# A nanobody against the strand surface of an Sm-like core

The surface covered by this nanobody lay mostly on the β-strands of the Like-Sm ribonucleoprotein core from Thermoprotei. It comprised a hydrophobic patch of methionine, valine and leucine, bordered by an aspartate and arginines, and a strand edge that paired with the binder's CDR3. All structures and effects described here came from computation, with nothing measured in the laboratory.

Target sequence: MSTNQQKPSITPMRILRGSMNKSILVKVKEGSEYIGRLVMTDATMNVVLEDATEFSDGGKDVVAKYGRILIRGSQILFICVDYTEAKLRQASGV

Starting nanobody: QVQLVESGGGMVQPGGSLRLSCAASGFTSDDVLLSWVRRAPGKGPEWVSTIFVISGSTSYADSVKGRFTISRDNAKNTLYLQMNSLKPEDTALYYCTAHELAVPGSKEPDKDYWGQGTQVTVSS

This is the structural model for those sequences.
Amino acid sequence: MSTNQQKPSITPMRILRGSMNKSILVKVKEGSEYIGRLVMTDATMNVVLEDATEFSDGGKDVVAKYGRILIRGSQILFICVDYTEAKLRQASGV
Amino acid sequence: QVQLVESGGGMVQPGGSLRLSCAASGFTSDDVLLSWVRRAPGKGPEWVSTIFVISGSTSYADSVKGRFTISRDNAKNTLYLQMNSLKPEDTALYYCTAHELAVPGSKEPDKDYWGQGTQVTVSS
Repeated sequence: MSTNQQKPSITPMRILRGSMNKSILVKVKEGSEYIGRLVMTDATMNVVLEDATEFSDGGKDVVAKYGRILIRGSQILFICVDYTEAKLRQASGV
Repeated sequence: QVQLVESGGGMVQPGGSLRLSCAASGFTSDDVLLSWVRRAPGKGPEWVSTIFVISGSTSYADSVKGRFTISRDNAKNTLYLQMNSLKPEDTALYYCTAHELAVPGSKEPDKDYWGQGTQVTVSS
């Protein structure tokens, strides 16, 4: 019950801002996943992705592609930073 | 319907200041990024700064951080770029741009709009 005030100040927003201009994966509460290049975010975790691909729940089917898409922070379930398809495929091959 | 009209360019000495304006109207929603992009002679376009209309969140290119400030007057639908400590390498045609964003579940594609540009010349 003591607070976590002594923990390092690594916040989700600091990590997200470090991923600017990098590909990230955003899972929304509705179930869809979006992979695109992070070009804008704000304090409420709204994100704008460029050259984004939307995948169905489970990530198997491409549903749509977007030039630039806004995903509201209130709709986000989680974000994976530094995501790349090549790295995921390389890791699964080991 | 979307209109972007820049003004405020001109000649200024190094170390001087200018304020660019962009009258920005005709958007159907606030799902918009407003940006300044510049094009120096003989070079391709260079992103300068962006403001997200919904939240007022801003971002800047490293080359202008601490010298340029983007802002918006919601009541007048006017975007500004305050440029201080100007350098010869800031000489460029400055464009106001707008990006209407796609959103999940919408059939409307994202759209880009560009103004005509306003010239900024920094020379001694």

Residues are numbered sequentially along each chain, without an antibody numbering scheme. A script chose the replacements, and each trial was compared with its parent, the best design up to that point.

## The Asp42 border and the Arg68 strand of the target

Trial 1, S55K in CDR2, gave a far poorer predicted binder. The binder's Ser55 had rested against target Asp42 and hydrogen-bonded to it. Lysine might seem a natural partner for an aspartate, but this variant could not be placed reliably on the target. Its long side chain probably did not fit where a small hydroxyl had.

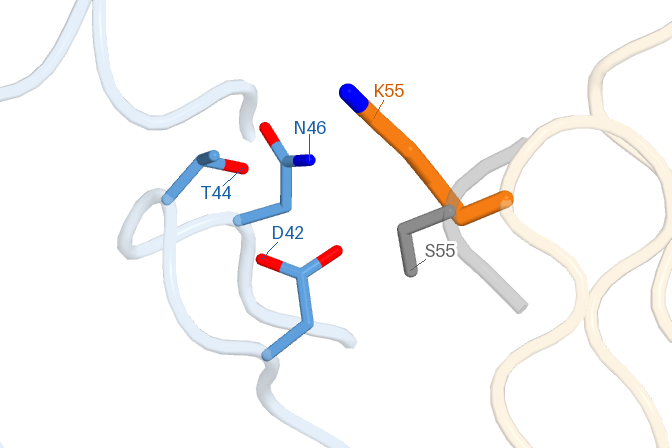
S55K is shown beside target Asp42, Thr44 and Asn46, with the old side chain in gray, the new one in orange and target residues in blue. Throughout, dashed lines are the polar contacts of just the one model drawn; the description keeps to bonds found in a majority of the models.

Trial 2 combined S57N in CDR2 with D110R in CDR3, and the result was a poorer predicted binder. Binder Asn57 exchanged serine's hydrogen bond to the target's Thr41 backbone for bonds to Asp42 and Thr44. Binder Asp110 had hydrogen-bonded to the backbone of target Gly67 and Arg68, whereas arginine found no stable partner. The binder's Asp31, Ser55 and His99 also lost packing, although Phe52 and Ile54 gained some. Losing the Asp110 bonds was a plausible cause, but neither replacement was tested alone.

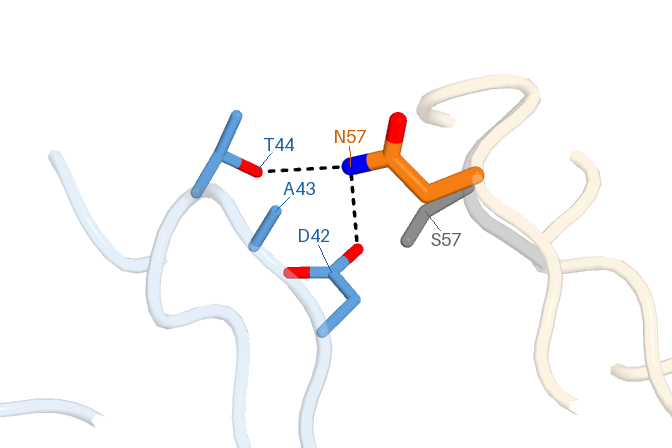
S57N is shown with target Asp42, Ala43 and Thr44, the old binder superimposed on the new pose.

With H99D in CDR3, trial 3 left predicted binding about the same, and the parent was retained. The binder's histidine had hydrogen-bonded to target Arg68, and the aspartate formed a salt bridge with it instead. One polar interaction replaced another, and the cost of stripping water from the charges may have cancelled any gain.

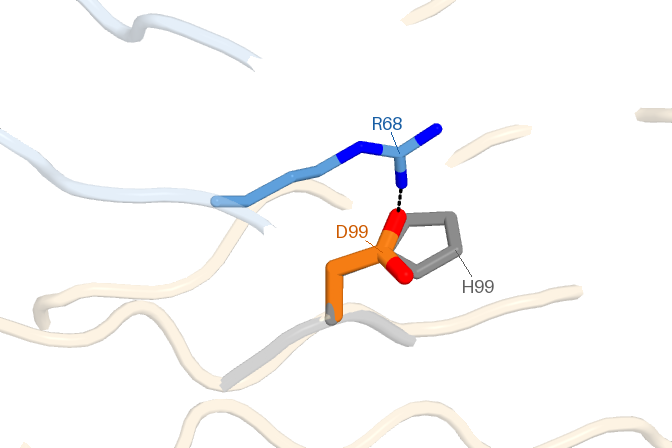
H99D is shown next to target Arg68.

## CDR1 on the hydrophobic patch

In trial 4, L33F made the nanobody a far poorer predicted binder. Its Leu33 had lain against target Met40 and Val48, and with phenylalanine no convincing complex emerged. The ring was suitably hydrophobic, so its bulk and rigidity were the likelier problem.

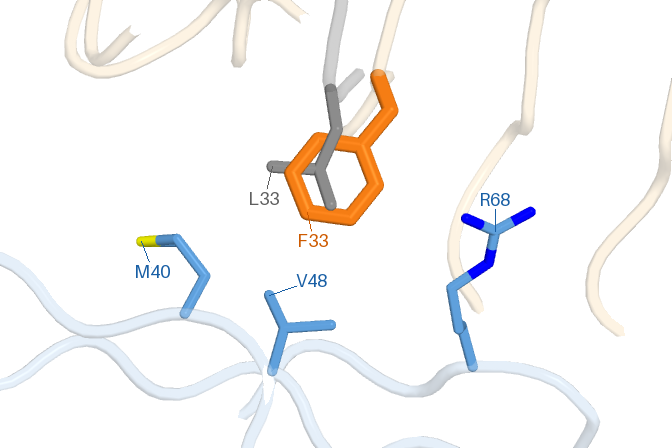
L33F is shown among target Met40, Val48 and Arg68.

Trial 5 put L33V at the same position and produced a poorer predicted binder. The shorter valine still touched target Met40 but no longer reached Val48. In the binder's CDR2, Ser55 lost its packing against target Asp42, and Ser57 its bond to the target's Thr41 backbone. Together, the two variants suggested that leucine was close to the size this site could use.

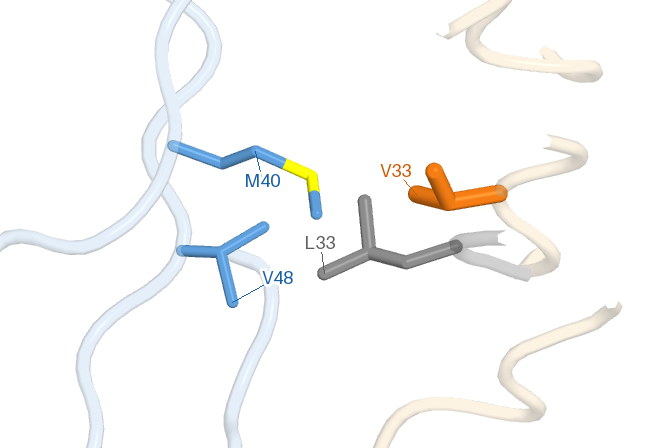
L33V is shown with target Met40 and Val48.

## The CDR3 loop and the CDR2 turn

Trial 6 introduced G105D and E108R in CDR3, yielding a better predicted binder that became the parent. Neither original residue had a lasting contact with the target. Binder Arg108 had none either, and Asp105 lay near target Glu30, a like charge that would ordinarily repel it. The contacts did not explain the gain, and it could not be assigned to either replacement.

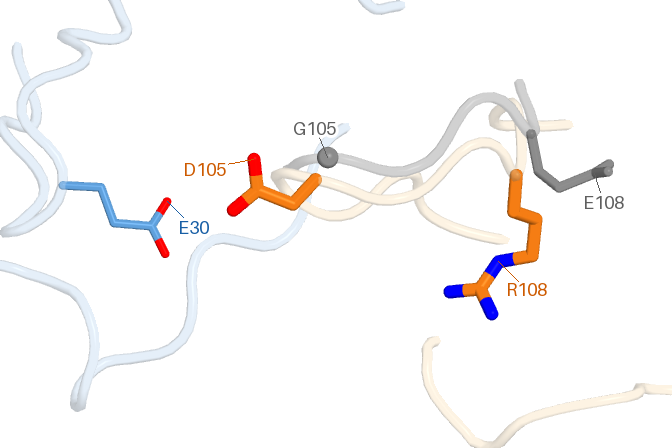
G105D and E108R are shown with target Glu30.

S55K was applied to this new parent in trial 7, and the variant was a far poorer predicted binder. This time the binder's lysine could be modelled against target Asp42, but it lost serine's hydrogen bond and formed no salt bridge. Bringing an opposite charge nearby was apparently of little use without the geometry to pair it.

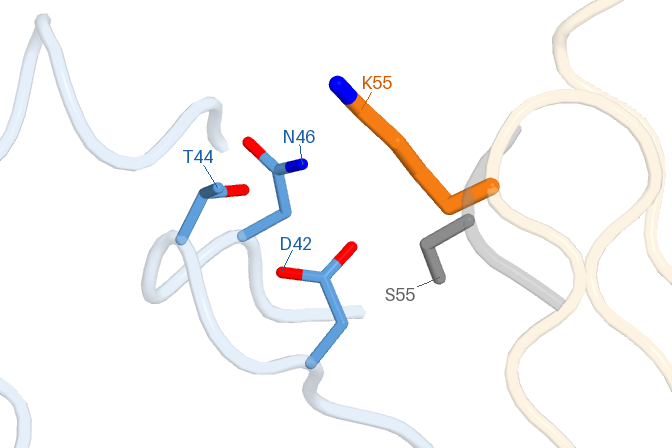
S55K is shown with target Asp42, Thr44 and Asn46.

A poorer predicted binder came out of trial 8, P104V in CDR3. Binder Pro104 had nestled against target Tyr34, Ile69 and Ile71. Valine kept those partners, reached target Gln75 and added a main-chain hydrogen bond with Leu70, while binder Asp110 lost its packing against target Arg68. Proline's ring restricts the backbone, and its hold on the loop may have been worth more than the added contacts.

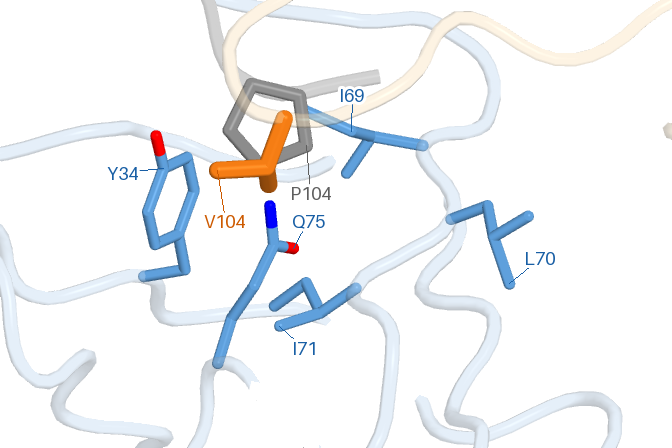
P104V is shown with target Tyr34, Ile69, Leu70, Ile71 and Gln75.

The I54F variant of trial 9 was a poorer predicted binder than its parent. Ile54 in CDR2 had only grazed target Leu70 and Arg72, and the phenylalanine settled against Arg72. Aromatic rings often pair well with arginine, so the contacts offered no clear reason for the decline.

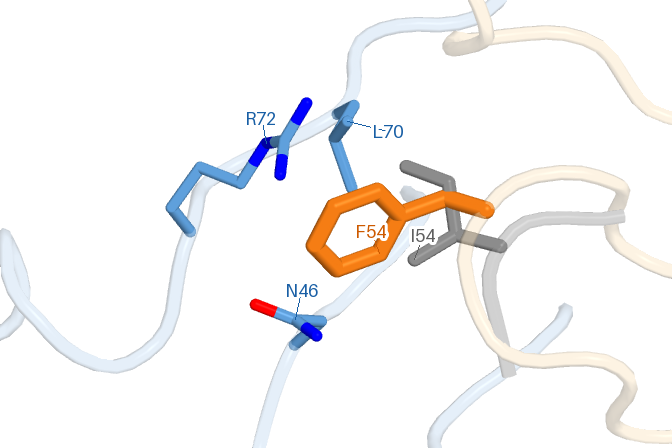
I54F is shown near target Asn46, Leu70 and Arg72.

## CDR2 along the target's Met40 strand

Trial 10 tested S57A, which gave a better predicted binder and was carried forward. The binder's alanine stayed against target Asp42 but gave up the hydrogen bond to the Thr41 backbone. An interfacial hydroxyl has to shed water to make such a bond, and this one may not have repaid that cost.

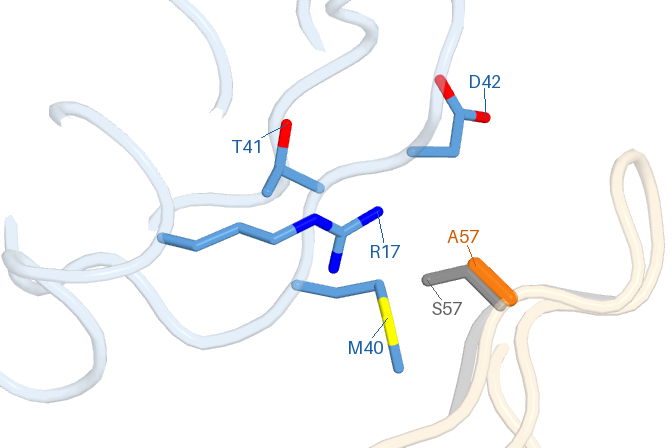
S57A is shown with target Arg17, Met40, Thr41 and Asp42.

In trial 11, S55Y led to a far poorer predicted binder. The tyrosine leaned on target Asn46 and hydrogen-bonded to Arg72, abandoning serine's contact with Asp42. Binder Phe52 also lost target Asp42 and met Val48 instead. Since lysine and tyrosine both fared badly despite their different chemistry, this position seemed to need a small residue able to bond to the aspartate at close range.

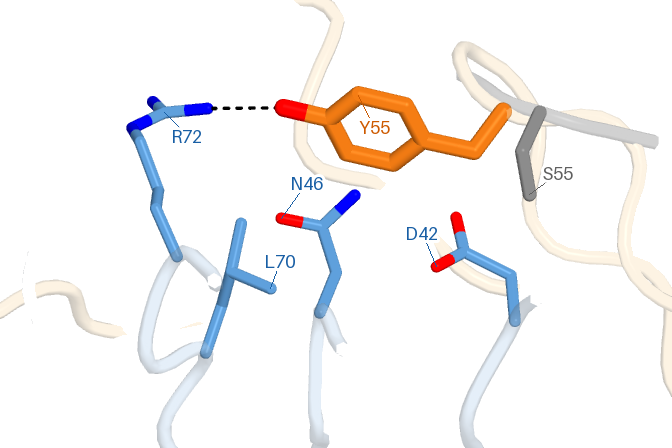
S55Y is shown with target Asp42, Asn46, Leu70 and Arg72.

Trial 12 paired F52W in CDR2 with D110E in CDR3, making a far poorer predicted binder. In the parent, Phe52 had covered target Met40, Asp42 and Leu70, while Asp110 held the backbone of target Gly67 and Arg68. The variant had no dependable bound arrangement. Both replacements kept the chemical class and added size, so either or both could have spoiled a close fit.

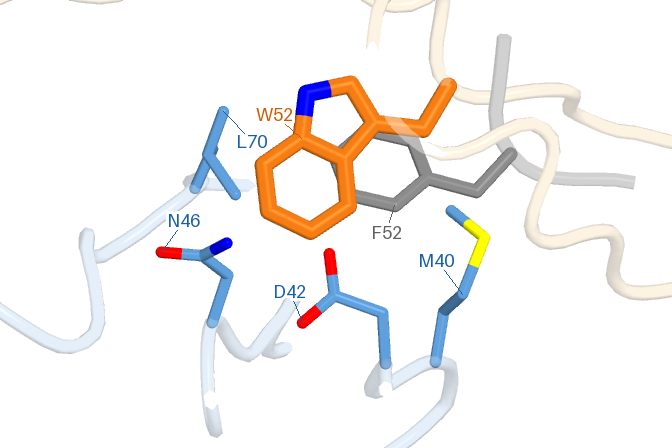
F52W is shown with target Met40, Asp42, Asn46 and Leu70.

S59R, the replacement in trial 13, produced a better predicted binder and joined the parent. The binder's Ser59 had scarcely reached target Met20, Val39 and Met40. Arginine lay against both methionines and hydrogen-bonded to the Val39 backbone. Its long aliphatic stem and hydrogen-donating tip probably suited this mix of nonpolar side chains and accessible backbone. Binder Asp105 again appeared close to target Glu30, which did not prevent the gain.

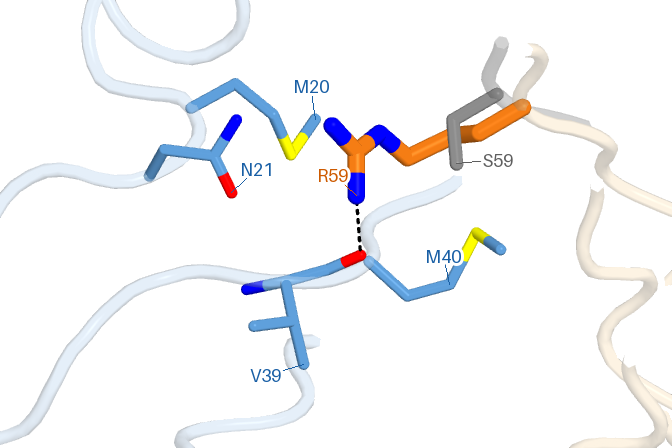
S59R is shown with target Met20, Asn21, Val39 and Met40.

## Binder position 52 over the hydrophobic patch

Trial 14 made F52R, and a far poorer predicted binder resulted. The binder's phenylalanine had spanned target Met40, Asp42, Asn46 and Leu70, whereas the arginine variant could not be positioned with any certainty. Burying a charge against methionine and leucine probably cost more than the neighbouring aspartate could return.

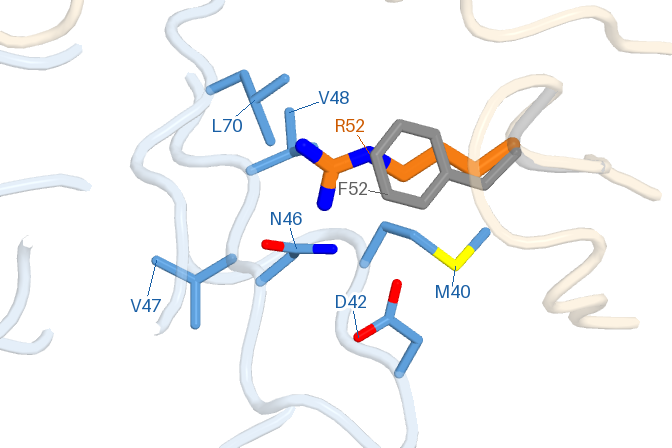
F52R is shown with target Met40, Asp42, Asn46, Val48 and Leu70, the variant superimposed on the earlier design's pose.

In trial 15, F52L together with P104V gave a predicted binder about level with the parent, and neither was kept. Of phenylalanine's target partners, binder Leu52 retained only Met40, while binder Ile54 picked up target Leu70. Binder Val104 kept target Tyr34 and Ile71 but traded Ile69 for Gln75. A smaller hydrophobic residue at position 52 thus seemed tolerable in this combination. P104V alone had been unfavorable, but in an earlier parent, so it was uncertain whether leucine had compensated for it.

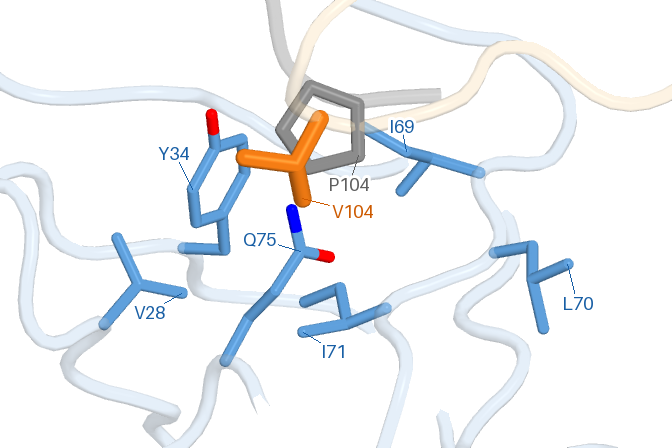
P104V is shown with target Val28, Tyr34, Ile69, Leu70, Ile71 and Gln75.

The F52K design in trial 16 was a far poorer predicted binder. With the ring that had covered target Met40 and Leu70 gone, no trustworthy complex was obtained. As with arginine, the likely cause was a positive charge in a largely nonpolar site.

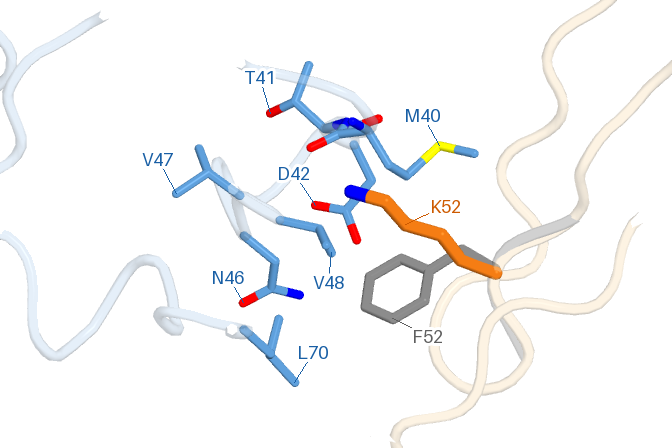
F52K is shown with target Met40, Asp42, Asn46, Val48 and Leu70, the variant overlaid on the earlier design's pose.

## The whole interface

The best design was that of trial 13, carrying S57A, S59R, G105D and E108R. It was a far better predicted binder than the starting nanobody, and its interface was modelled with confidence.

Final nanobody: QVQLVESGGGMVQPGGSLRLSCAASGFTSDDVLLSWVRRAPGKGPEWVSTIFVISGATRYADSVKGRFTISRDNAKNTLYLQMNSLKPEDTALYYCTAHELAVPDSKRPDKDYWGQGTQVTVSS

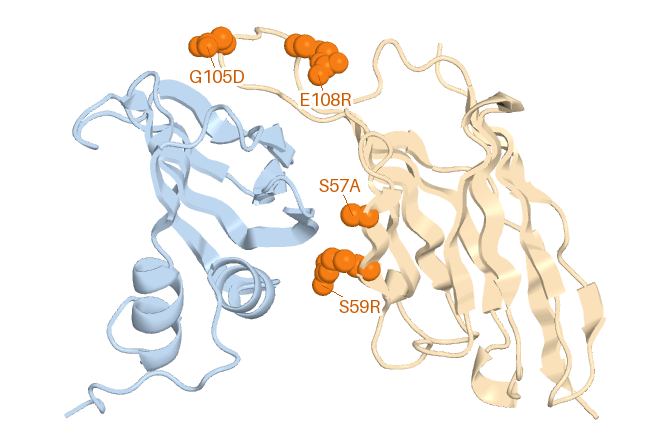
The whole final complex is shown with the target in pale blue, the binder in pale orange and the side chains that differ from the start as orange spheres.

The predictions favored closely fitted hydrophobic residues over the target's Met40, Val48 and Leu70: leucine at binder position 33 and phenylalanine at 52, where leucine was a possible alternative. Beside target Asp42 they favored small binder residues, serine at 55 and alanine at 57. There was room for length at binder position 59, where arginine reached target Met20 and the Val39 backbone.

In CDR3, the favored design kept Leu101, Ala102, Val103 and Pro104 along the target strand, with Ala102 paired to its backbone and His99, Asp110 and Asp112 gathered around target Arg68. The binder's Asp105 and Arg108 were supported only as a pair. The predictions argued against positive charge at binder position 52, large side chains at 55, phenylalanine at 33 or 54, and valine as a lone replacement at 33 or 104.